The target was the transposase-associated domain-containing protein from Heracleum sosnowskyi.

Target sequence: MTSDRSWVGRYRYDESKYLTEEYKNGVDSFLKFAIDRLKDEDEGLIRCPCQKCGNEYYKDPSDVRLNLYLHGIMQWYTRWDLHGEKEPRFETGTSSGNLGYNDDNI

Starting minibinder sequence: SEALLKRRVYLAGKALLKKEIKKFKGLPKVAKALKKTLKSFKKNYKKYKTALSLAASMLPVFDKYEKDNPEVKEAEQEFLKMVAKVLDDWEKSQ

The two are predicted to dock like this:
Amino acid sequence: MTSDRSWVGRYRYDESKYLTEEYKNGVDSFLKFAIDRLKDEDEGLIRCPCQKCGNEYYKDPSDVRLNLYLHGIMQWYTRWDLHGEKEPRFETGTSSGNLGYNDDNI
Amino acid sequence: SEALLKRRVYLAGKALLKKEIKKFKGLPKVAKALKKTLKSFKKNYKKYKTALSLAASMLPVFDKYEKDNPEVKEAEQEFLKMVAKVLDDWEKSQ
Repeated sequence: MTSDRSWVGRYRYDESKYLTEEYKNGVDSFLKFAIDRLKDEDEGLIRCPCQKCGNEYYKDPSDVRLNLYLHGIMQWYTRWDLHGEKEPRFETGTSSGNLGYNDDNI
Repeated sequence: SEALLKRRVYLAGKALLKKEIKKFKGLPKVAKALKKTLKSFKKNYKKYKTALSLAASMLPVFDKYEKDNPEVKEAEQEFLKMVAKVLDDWEKSQ
């Protein structure tokens, strides 16, 4: 949850119009996160969070990398719940009147 | 019609890879990696729905070598611009 995802909202090109190292590293981090959480029934396909696909279409991770380079990631997609990220739990120190009871199976 | 589409994927993908290999005459490790990609593509081209999946498979080669070779970074950007234009033209023709 507290993983640095600030790269998602940043402009992906440098002054010379090349993809930044930060962006490419961020894409690697996203793909590792999503691949690590694949289930057998997914058959190796993940939702594509590029701005063109909008998490609507399942694709091979390599095709997702290309789409993320070509179109950019959705700039608001900083919590990757459609790729297996769990909701934050109470113990992160956030002030809350709600205990994060969550009965999800992992 | 299916055979014609797969032949077009084969010819376009082969041309793409040969063009990219030629750019790297001065970087034999990059050229060798792309030649390996070309060999795999020729063997497996029927698995590709479009040249898009071939373009996707080339990105790790560019990313691997651009850290130490600024000309690879430039070549990757030109490659991405070309792929984007091809996809845009394809979508407008639909």

All structures and effects on binding described here came from a structure prediction model, so they are presumably reasonable estimates, but none was measured.

The first design combined A56Q and A84M, and it was expected to be a much weaker binder than the starting sequence, which remained the template. A56, in the binder's third helix, had rested against target S62 and L66, while A84, in the fourth helix, had only grazed target L70. Both replacements put a long, flexible side chain where a methyl group had been. The model could no longer place the binder with confidence, and this design alone could not show which replacement was responsible.

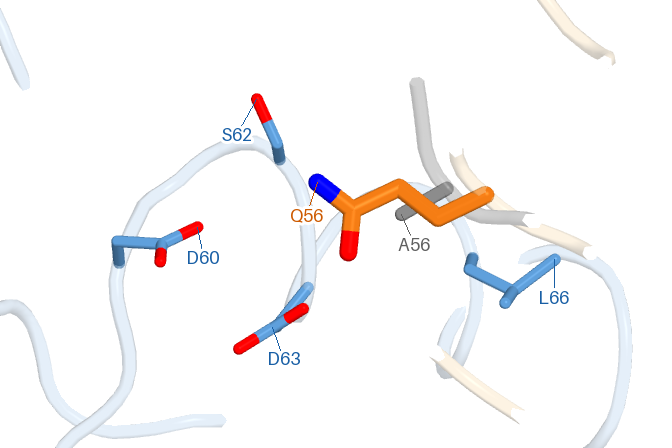
A56Q is shown beside target D60, S62, D63 and L66, with the old side chain in gray, the new one in orange and the target's residues in blue. Dashes in these pictures mark polar contacts in a single prediction; only those that persist from model to model count as bonds in the text.

L59F was predicted to weaken binding greatly and was not kept. In the template, L59 of the third helix lay against target R65, L66 and Y69. The phenylalanine still reached L66 and Y69 but lost R65. Both side chains are hydrophobic, so the difference was probably one of shape: a branched leucine could settle among these neighbours in a way that a flat, rigid ring could not.

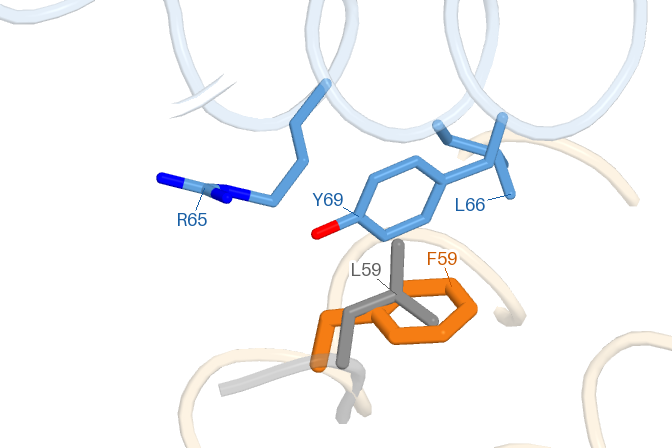
L59F is shown with target R65, L66 and Y69.

With E76Y and E91L together, the modelled interface deteriorated sharply, and the template was unchanged. Both glutamates belonged to the binder's fourth helix and had formed salt bridges, E76 with target K24 and E91 with target K52. Neither tyrosine nor leucine carries the negative charge needed to pair with a lysine. The loss of those pairings was a plausible cause, but the variant had no reliable pose, and the two effects could not be separated.

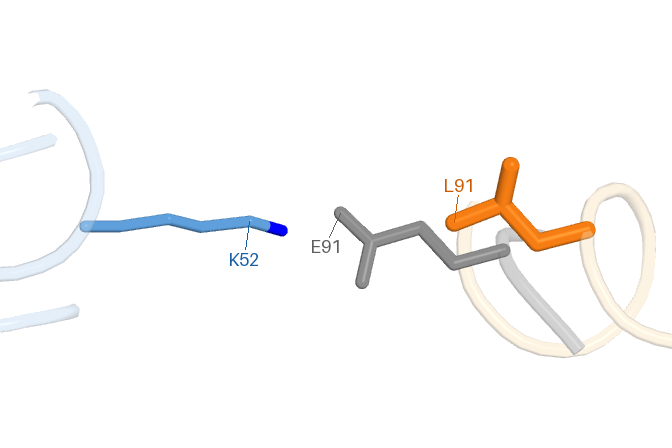
E91L is shown near target K52, with the variant laid onto the earlier design's pose.

The pair K73E and L80A gave a far poorer predicted binder and was set aside. In the fourth helix, K73 had leaned on target Y18, and L80 had covered target Y69 and L70. The first replacement reversed a charge near the acidic target residue E21, and the second removed most of a hydrophobic side chain. Either could have explained why the model found no convincing arrangement for the complex.

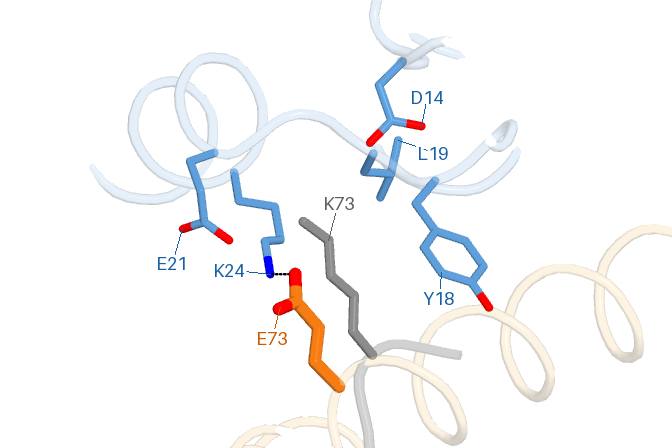
K73E is shown with target D14, Y18, L19, E21 and K24.

A56F made the binder much less likely to bind, by the model, so the alanine stayed. The close contact of its methyl group with target S62 and L66 gave way to an uncertain placement of the whole binder. A phenyl ring might seem a good partner for a leucine, but where two helices approach closely, even a chemically suitable side chain can hold them apart. Lack of room was the likely explanation here.

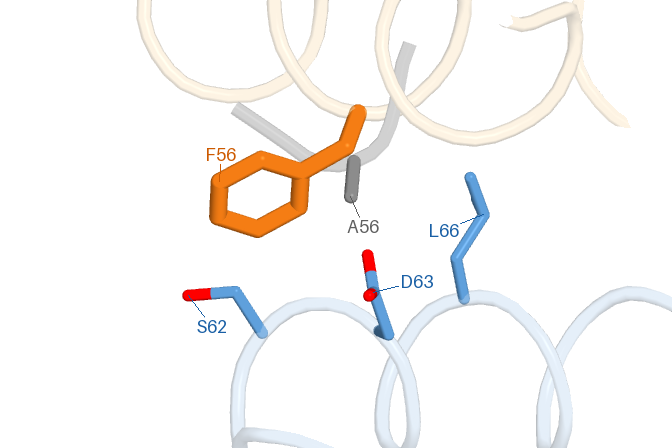
A56F is shown with target S62, D63 and L66.

L52W produced a poorer predicted binder, although the setback was smaller than the preceding ones, and it was not carried forward. Binder L52, in the third helix, had touched target L66. The tryptophan kept that contact, spread onto target D63 and N67, and formed a hydrogen bond with N67. Elsewhere, however, binder V83 lost its contact with target L70. The large ring may have gained its local contacts at the cost of shifting the rest of the binder.

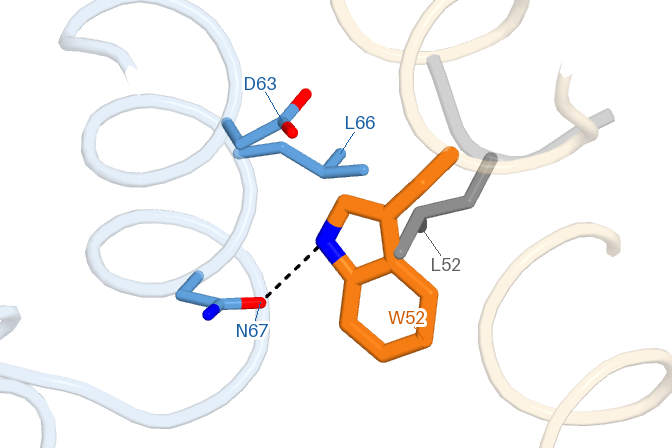
L52W is shown with target D63, L66 and N67.

The conservative replacement E76D was predicted to weaken binding severely, and the template kept its glutamate. E76 had formed a salt bridge with target K24, whereas the aspartate variant could not be docked with any certainty. Aspartate has the same charge but is shorter by a methylene group and is less favorable in a helix. The result suggested that charge alone was insufficient, and that the carboxylate also needed the reach to meet the lysine.

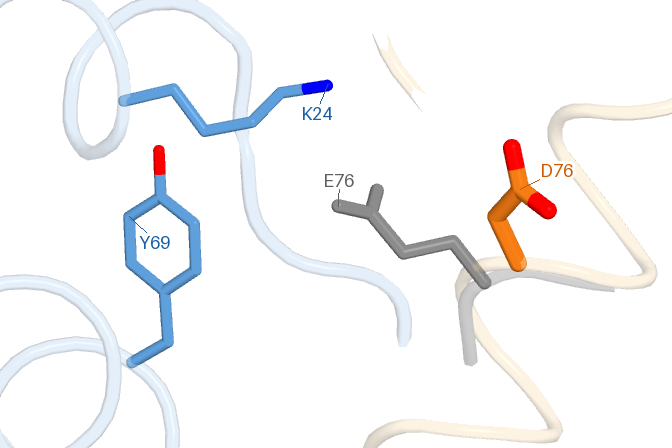
E76D is shown with target K24 and Y69.

A56Q on its own was expected to be a much weaker binder and was discarded. As in the first design, no dependable pose replaced the one in which A56 had met target S62 and L66. The glutamine was therefore enough to cause a large loss without A84M. Since a polar amide and an aromatic ring had fared alike, their shared bulk seemed more important than their chemistry.

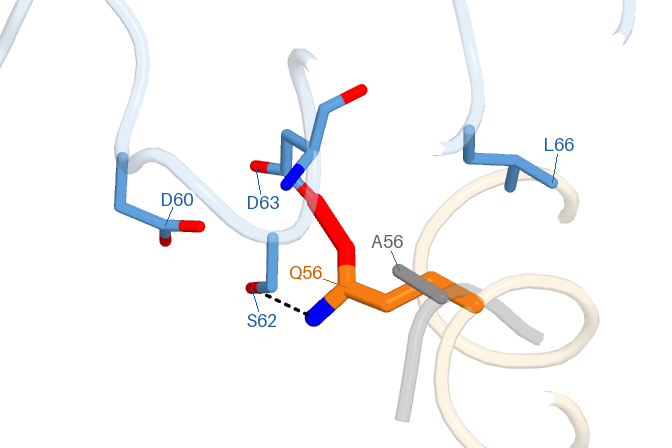
A56Q is shown with target D60, S62, D63 and L66.

The modelled interface also deteriorated greatly with V83W, which was not retained. V83, in the fourth helix, had sat against target L70, but the much larger tryptophan made only glancing contact with it. The indole ring apparently could not occupy the space that had suited the compact valine. A bigger hydrophobic side chain is useful only if it can point toward its partner and fit there.

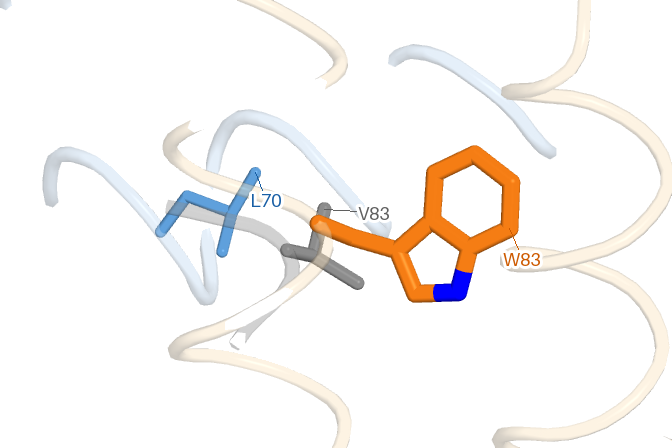
V83W is shown with target L70.

Replacing the binder's aspartate in D63W gave a far poorer predicted binder, leaving the template as it was. From the third helix, this aspartate had formed a salt bridge with target K24 and had both touched and hydrogen-bonded to target Y69. The tryptophan gave up all of these interactions and lay against target R65 instead. A new salt bridge appeared between binder K73 and target E21, but it evidently did not make up for the exchange of a small polar partner for a bulky ring.

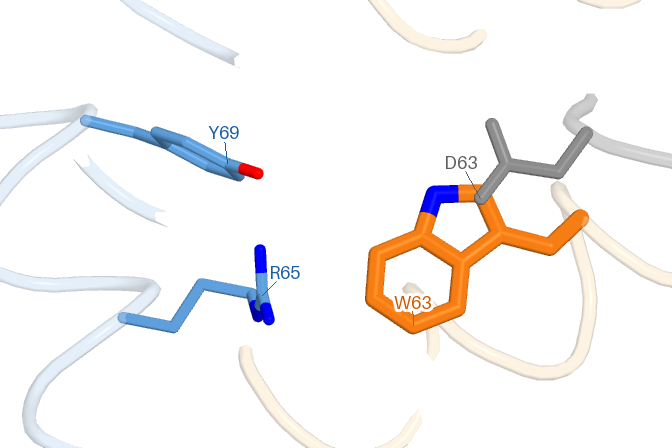
D63W is shown with target R65 and Y69, with the old binder laid onto the new pose.

E76W was much less likely to bind, by the model, and was likewise dropped. The salt bridge to target K24 disappeared, and the tryptophan settled against target Y69. Binder K73 again paired with target E21, without rescuing the design. Taken with E76D and the design containing E76Y, this suggested that position 76 needed both the charge and the length of glutamate, and that aromatic packing was a poor substitute.

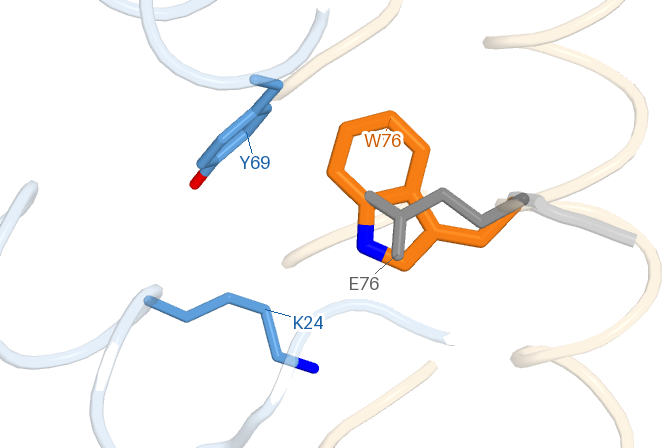
E76W is shown with target K24 and Y69.

Together, A56L and E91M were predicted to weaken binding greatly, and neither was adopted. The leucine added bulk where A56 had met target S62 and L66, and the methionine removed the charge that had paired with target K52. The binder's position became too uncertain for new contacts to be assigned. Crowding at position 56 would have matched the earlier results, but the share due to E91M was unknown.

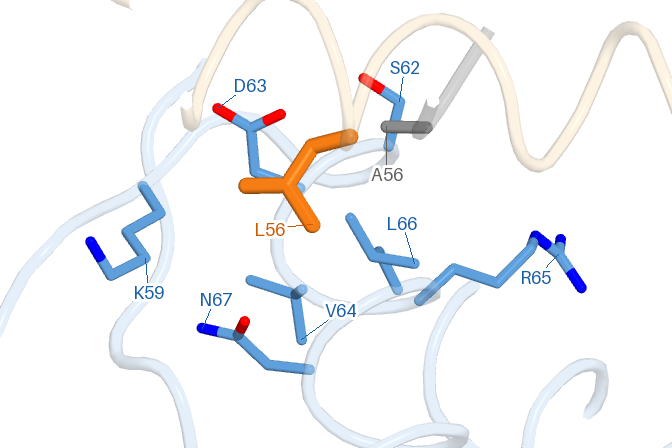
A56L is shown with target K59 and S62 through N67, with the variant laid onto the earlier design's pose.

A56T, too, was expected to be a much weaker binder, so the template again kept A56. Threonine is only modestly larger than alanine, yet the model lost confidence in the pose that had brought this position against target S62 and L66. Threonine branches immediately beside the backbone, which is awkward both in a tight contact and within a helix. The site appeared to leave almost no space beyond a methyl group.

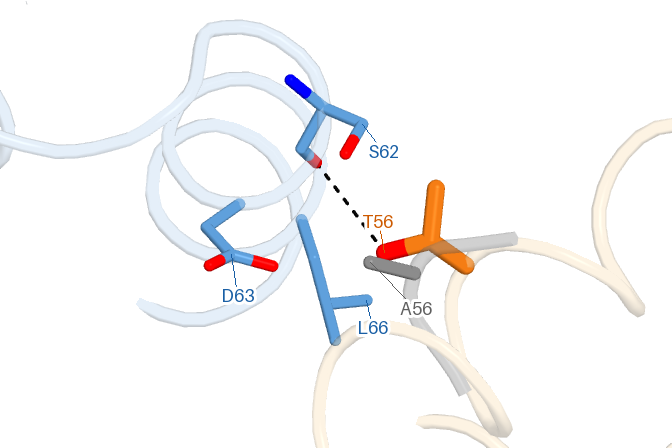
A56T is shown with target S62, D63 and L66.

With L80E, the modelled interface deteriorated severely, and the replacement was rejected. L80 had packed against the ring of target Y69 and the side chain of target L70, while the glutamate variant had no trustworthy pose. Burying a carboxylate against such a surface means stripping away its water with little in return. The loss of leucine's hydrophobic bulk was a likely cause, and one that could also have applied to the earlier design containing L80A.

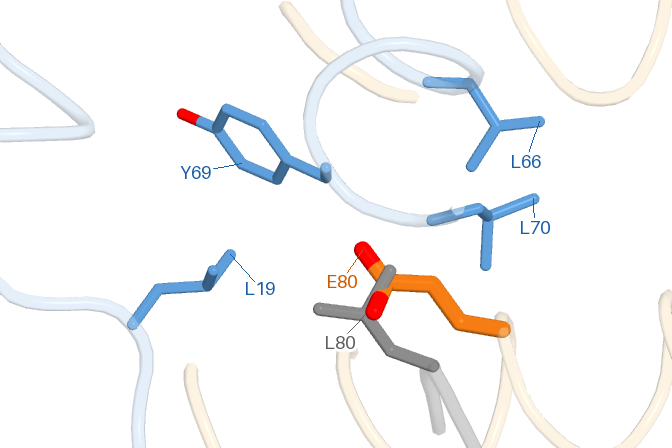
L80E is shown with target L19, L66, Y69 and L70, with the variant laid onto the earlier design's pose.

The combination of K14L and L52N was a better predicted binder and became the new template. Position 14, in the binder's first helix, had no consistent contact with the target before or after the change. At position 52, asparagine touched target L66 as leucine had. Elsewhere, binder K73 gained a salt bridge with target E21, while binder E66 came close to that same glutamate, a potentially repulsive approach.

These contacts did not clearly explain the gain, since the K73 salt bridge had also appeared in poorer designs. A small polar residue may have suited the neighbourhood of target D63 and N67, or L14 may have steadied the binder's own fold. Neither replacement was tested alone, so neither could be given the credit.

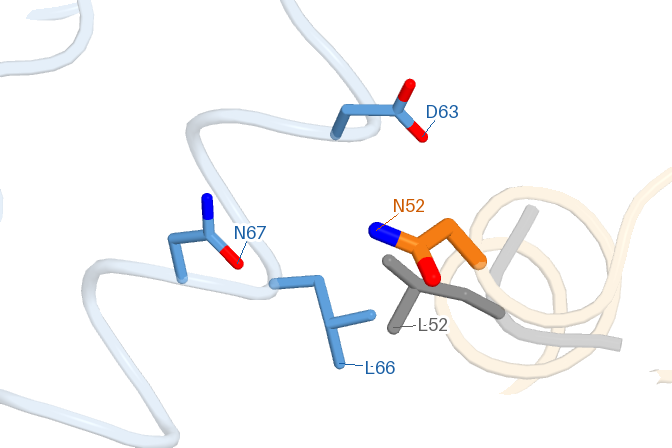
L52N is shown with target D63, L66 and N67.

On the new template, E76D and L80E gave a design that was far less likely to bind, by the model, and both were left behind. The salt bridge from E76 to target K24 and the packing of L80 on target Y69 and L70 gave way to an unresolved pose. Each replacement had been damaging by itself in the starting sequence, and the presence of L14 and N52 did not make the pair tolerable.

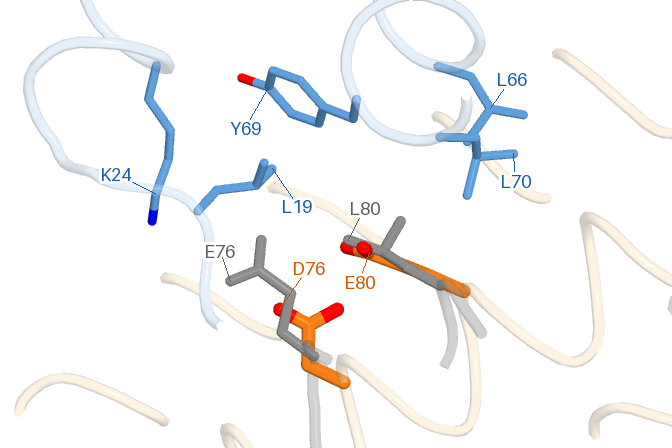
L80E and E76D are shown with target L19, K24, L66, Y69 and L70.

A55Y was predicted to weaken binding greatly and did not enter the template. A55, in the third helix, had lain against target L66, and with tyrosine in its place the model could not settle on a complex. The result resembled those at neighbouring position 56. This stretch of helix probably needed small side chains to stay close to the target.

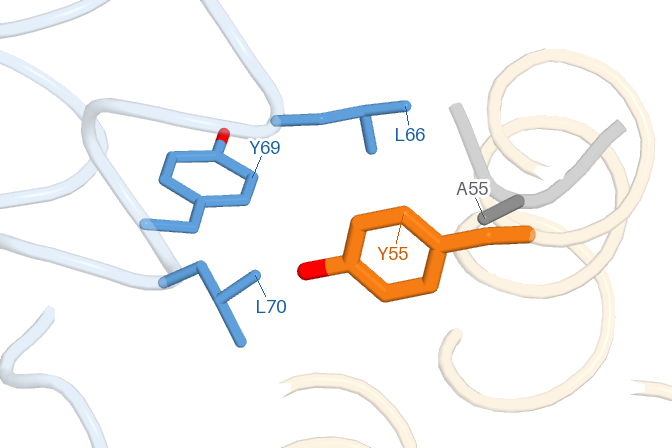
A55Y is shown with target L66, Y69 and L70.

K81I was expected to be a stronger binder and became the template, retaining K14L and L52N. K81, in the fourth helix, had made no lasting contact with the target, whereas the isoleucine packed against Y18 in a target loop. Nearby, binder E78 gained a hydrogen bond to Y18, and binder Q77 came to rest on target L19 and hydrogen-bonded to its backbone. In exchange, binder D63 and E66 lost their salt bridges with target K24, and E66 moved away from the like-charged target E21.

Because this was a single replacement, the gain could be assigned to it. The isoleucine probably offered the tyrosine ring a firmer hydrophobic surface than the flexible, charged lysine had, helping the helix settle along the loop.

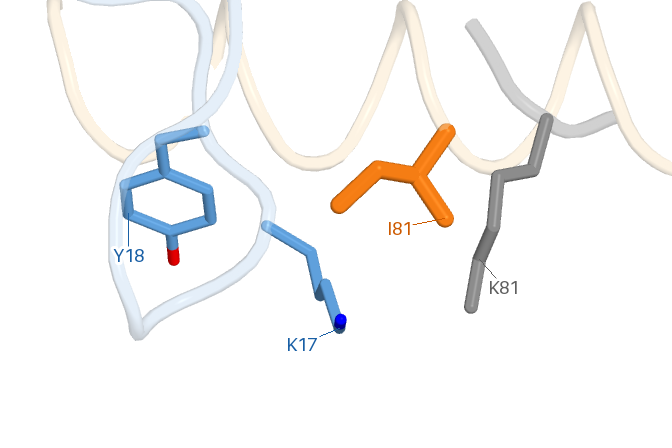
K81I is shown with target K17 and Y18.

L59N with E74Y made a much poorer predicted binder, and the template stood. L59 had contacted target R65, L66 and Y69, but the asparagine retained only R65. At position 74, in the fourth helix, tyrosine lay against target Y18 just as glutamate had. The lost hydrophobic packing at position 59 was the more evident explanation, although a contribution from E74Y could not be excluded.

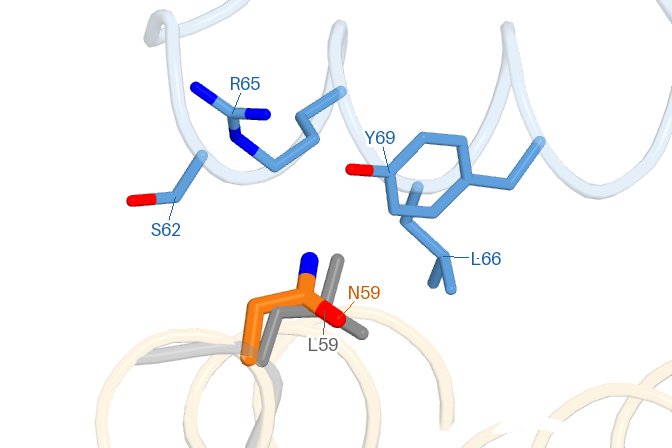
L59N is shown with target S62, R65, L66 and Y69.

The best design overall carried K14L, L52N and K81I. It was a far better predicted binder than the starting sequence, and its interface was modelled with confidence.

Final sequence: SEALLKRRVYLAGLALLKKEIKKFKGLPKVAKALKKTLKSFKKNYKKYKTANSLAASMLPVFDKYEKDNPEVKEAEQEFLIMVAKVLDDWEKSQ

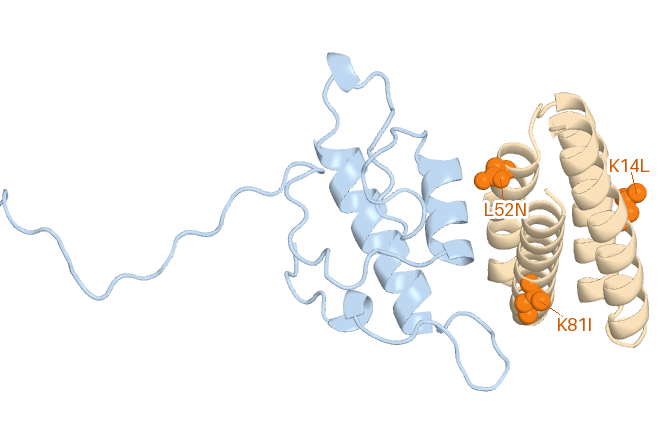
The whole final complex is shown with the target in pale blue, the binder in pale orange and the side chains that differ from the start as orange spheres.

The predictions favored a binder whose third and fourth helices fitted closely against the target helix bearing S62, R65, L66, Y69 and L70. That fit called for alanine at binder positions 55 and 56, leucine at 59 and 80, and a compact valine at 83. At position 52, the best design had an asparagine that touched target L66 and hydrogen-bonded to target N67, although its benefit was seen only together with K14L.

Along the target loop, the predictions favored a hydrophobic isoleucine at binder position 81 against Y18. It was flanked by binder E74, Q77 and E78, which also packed on that tyrosine, with Q77 and E78 supplying hydrogen bonds to the L19 backbone and to Y18, respectively. Among the charged positions, glutamate at 76 was preferred for reaching target K24, while binder K73 paired with target E21.

The predictions argued against enlarging A55 or A56, making L59 or L80 polar, and shortening or neutralizing E76. They also disfavored the large aromatic residues tried at binder positions 52, 59, 63 and 83. In the model, this target responded best when the close fit between the helices was preserved and a modest hydrophobic contact was added at Y18.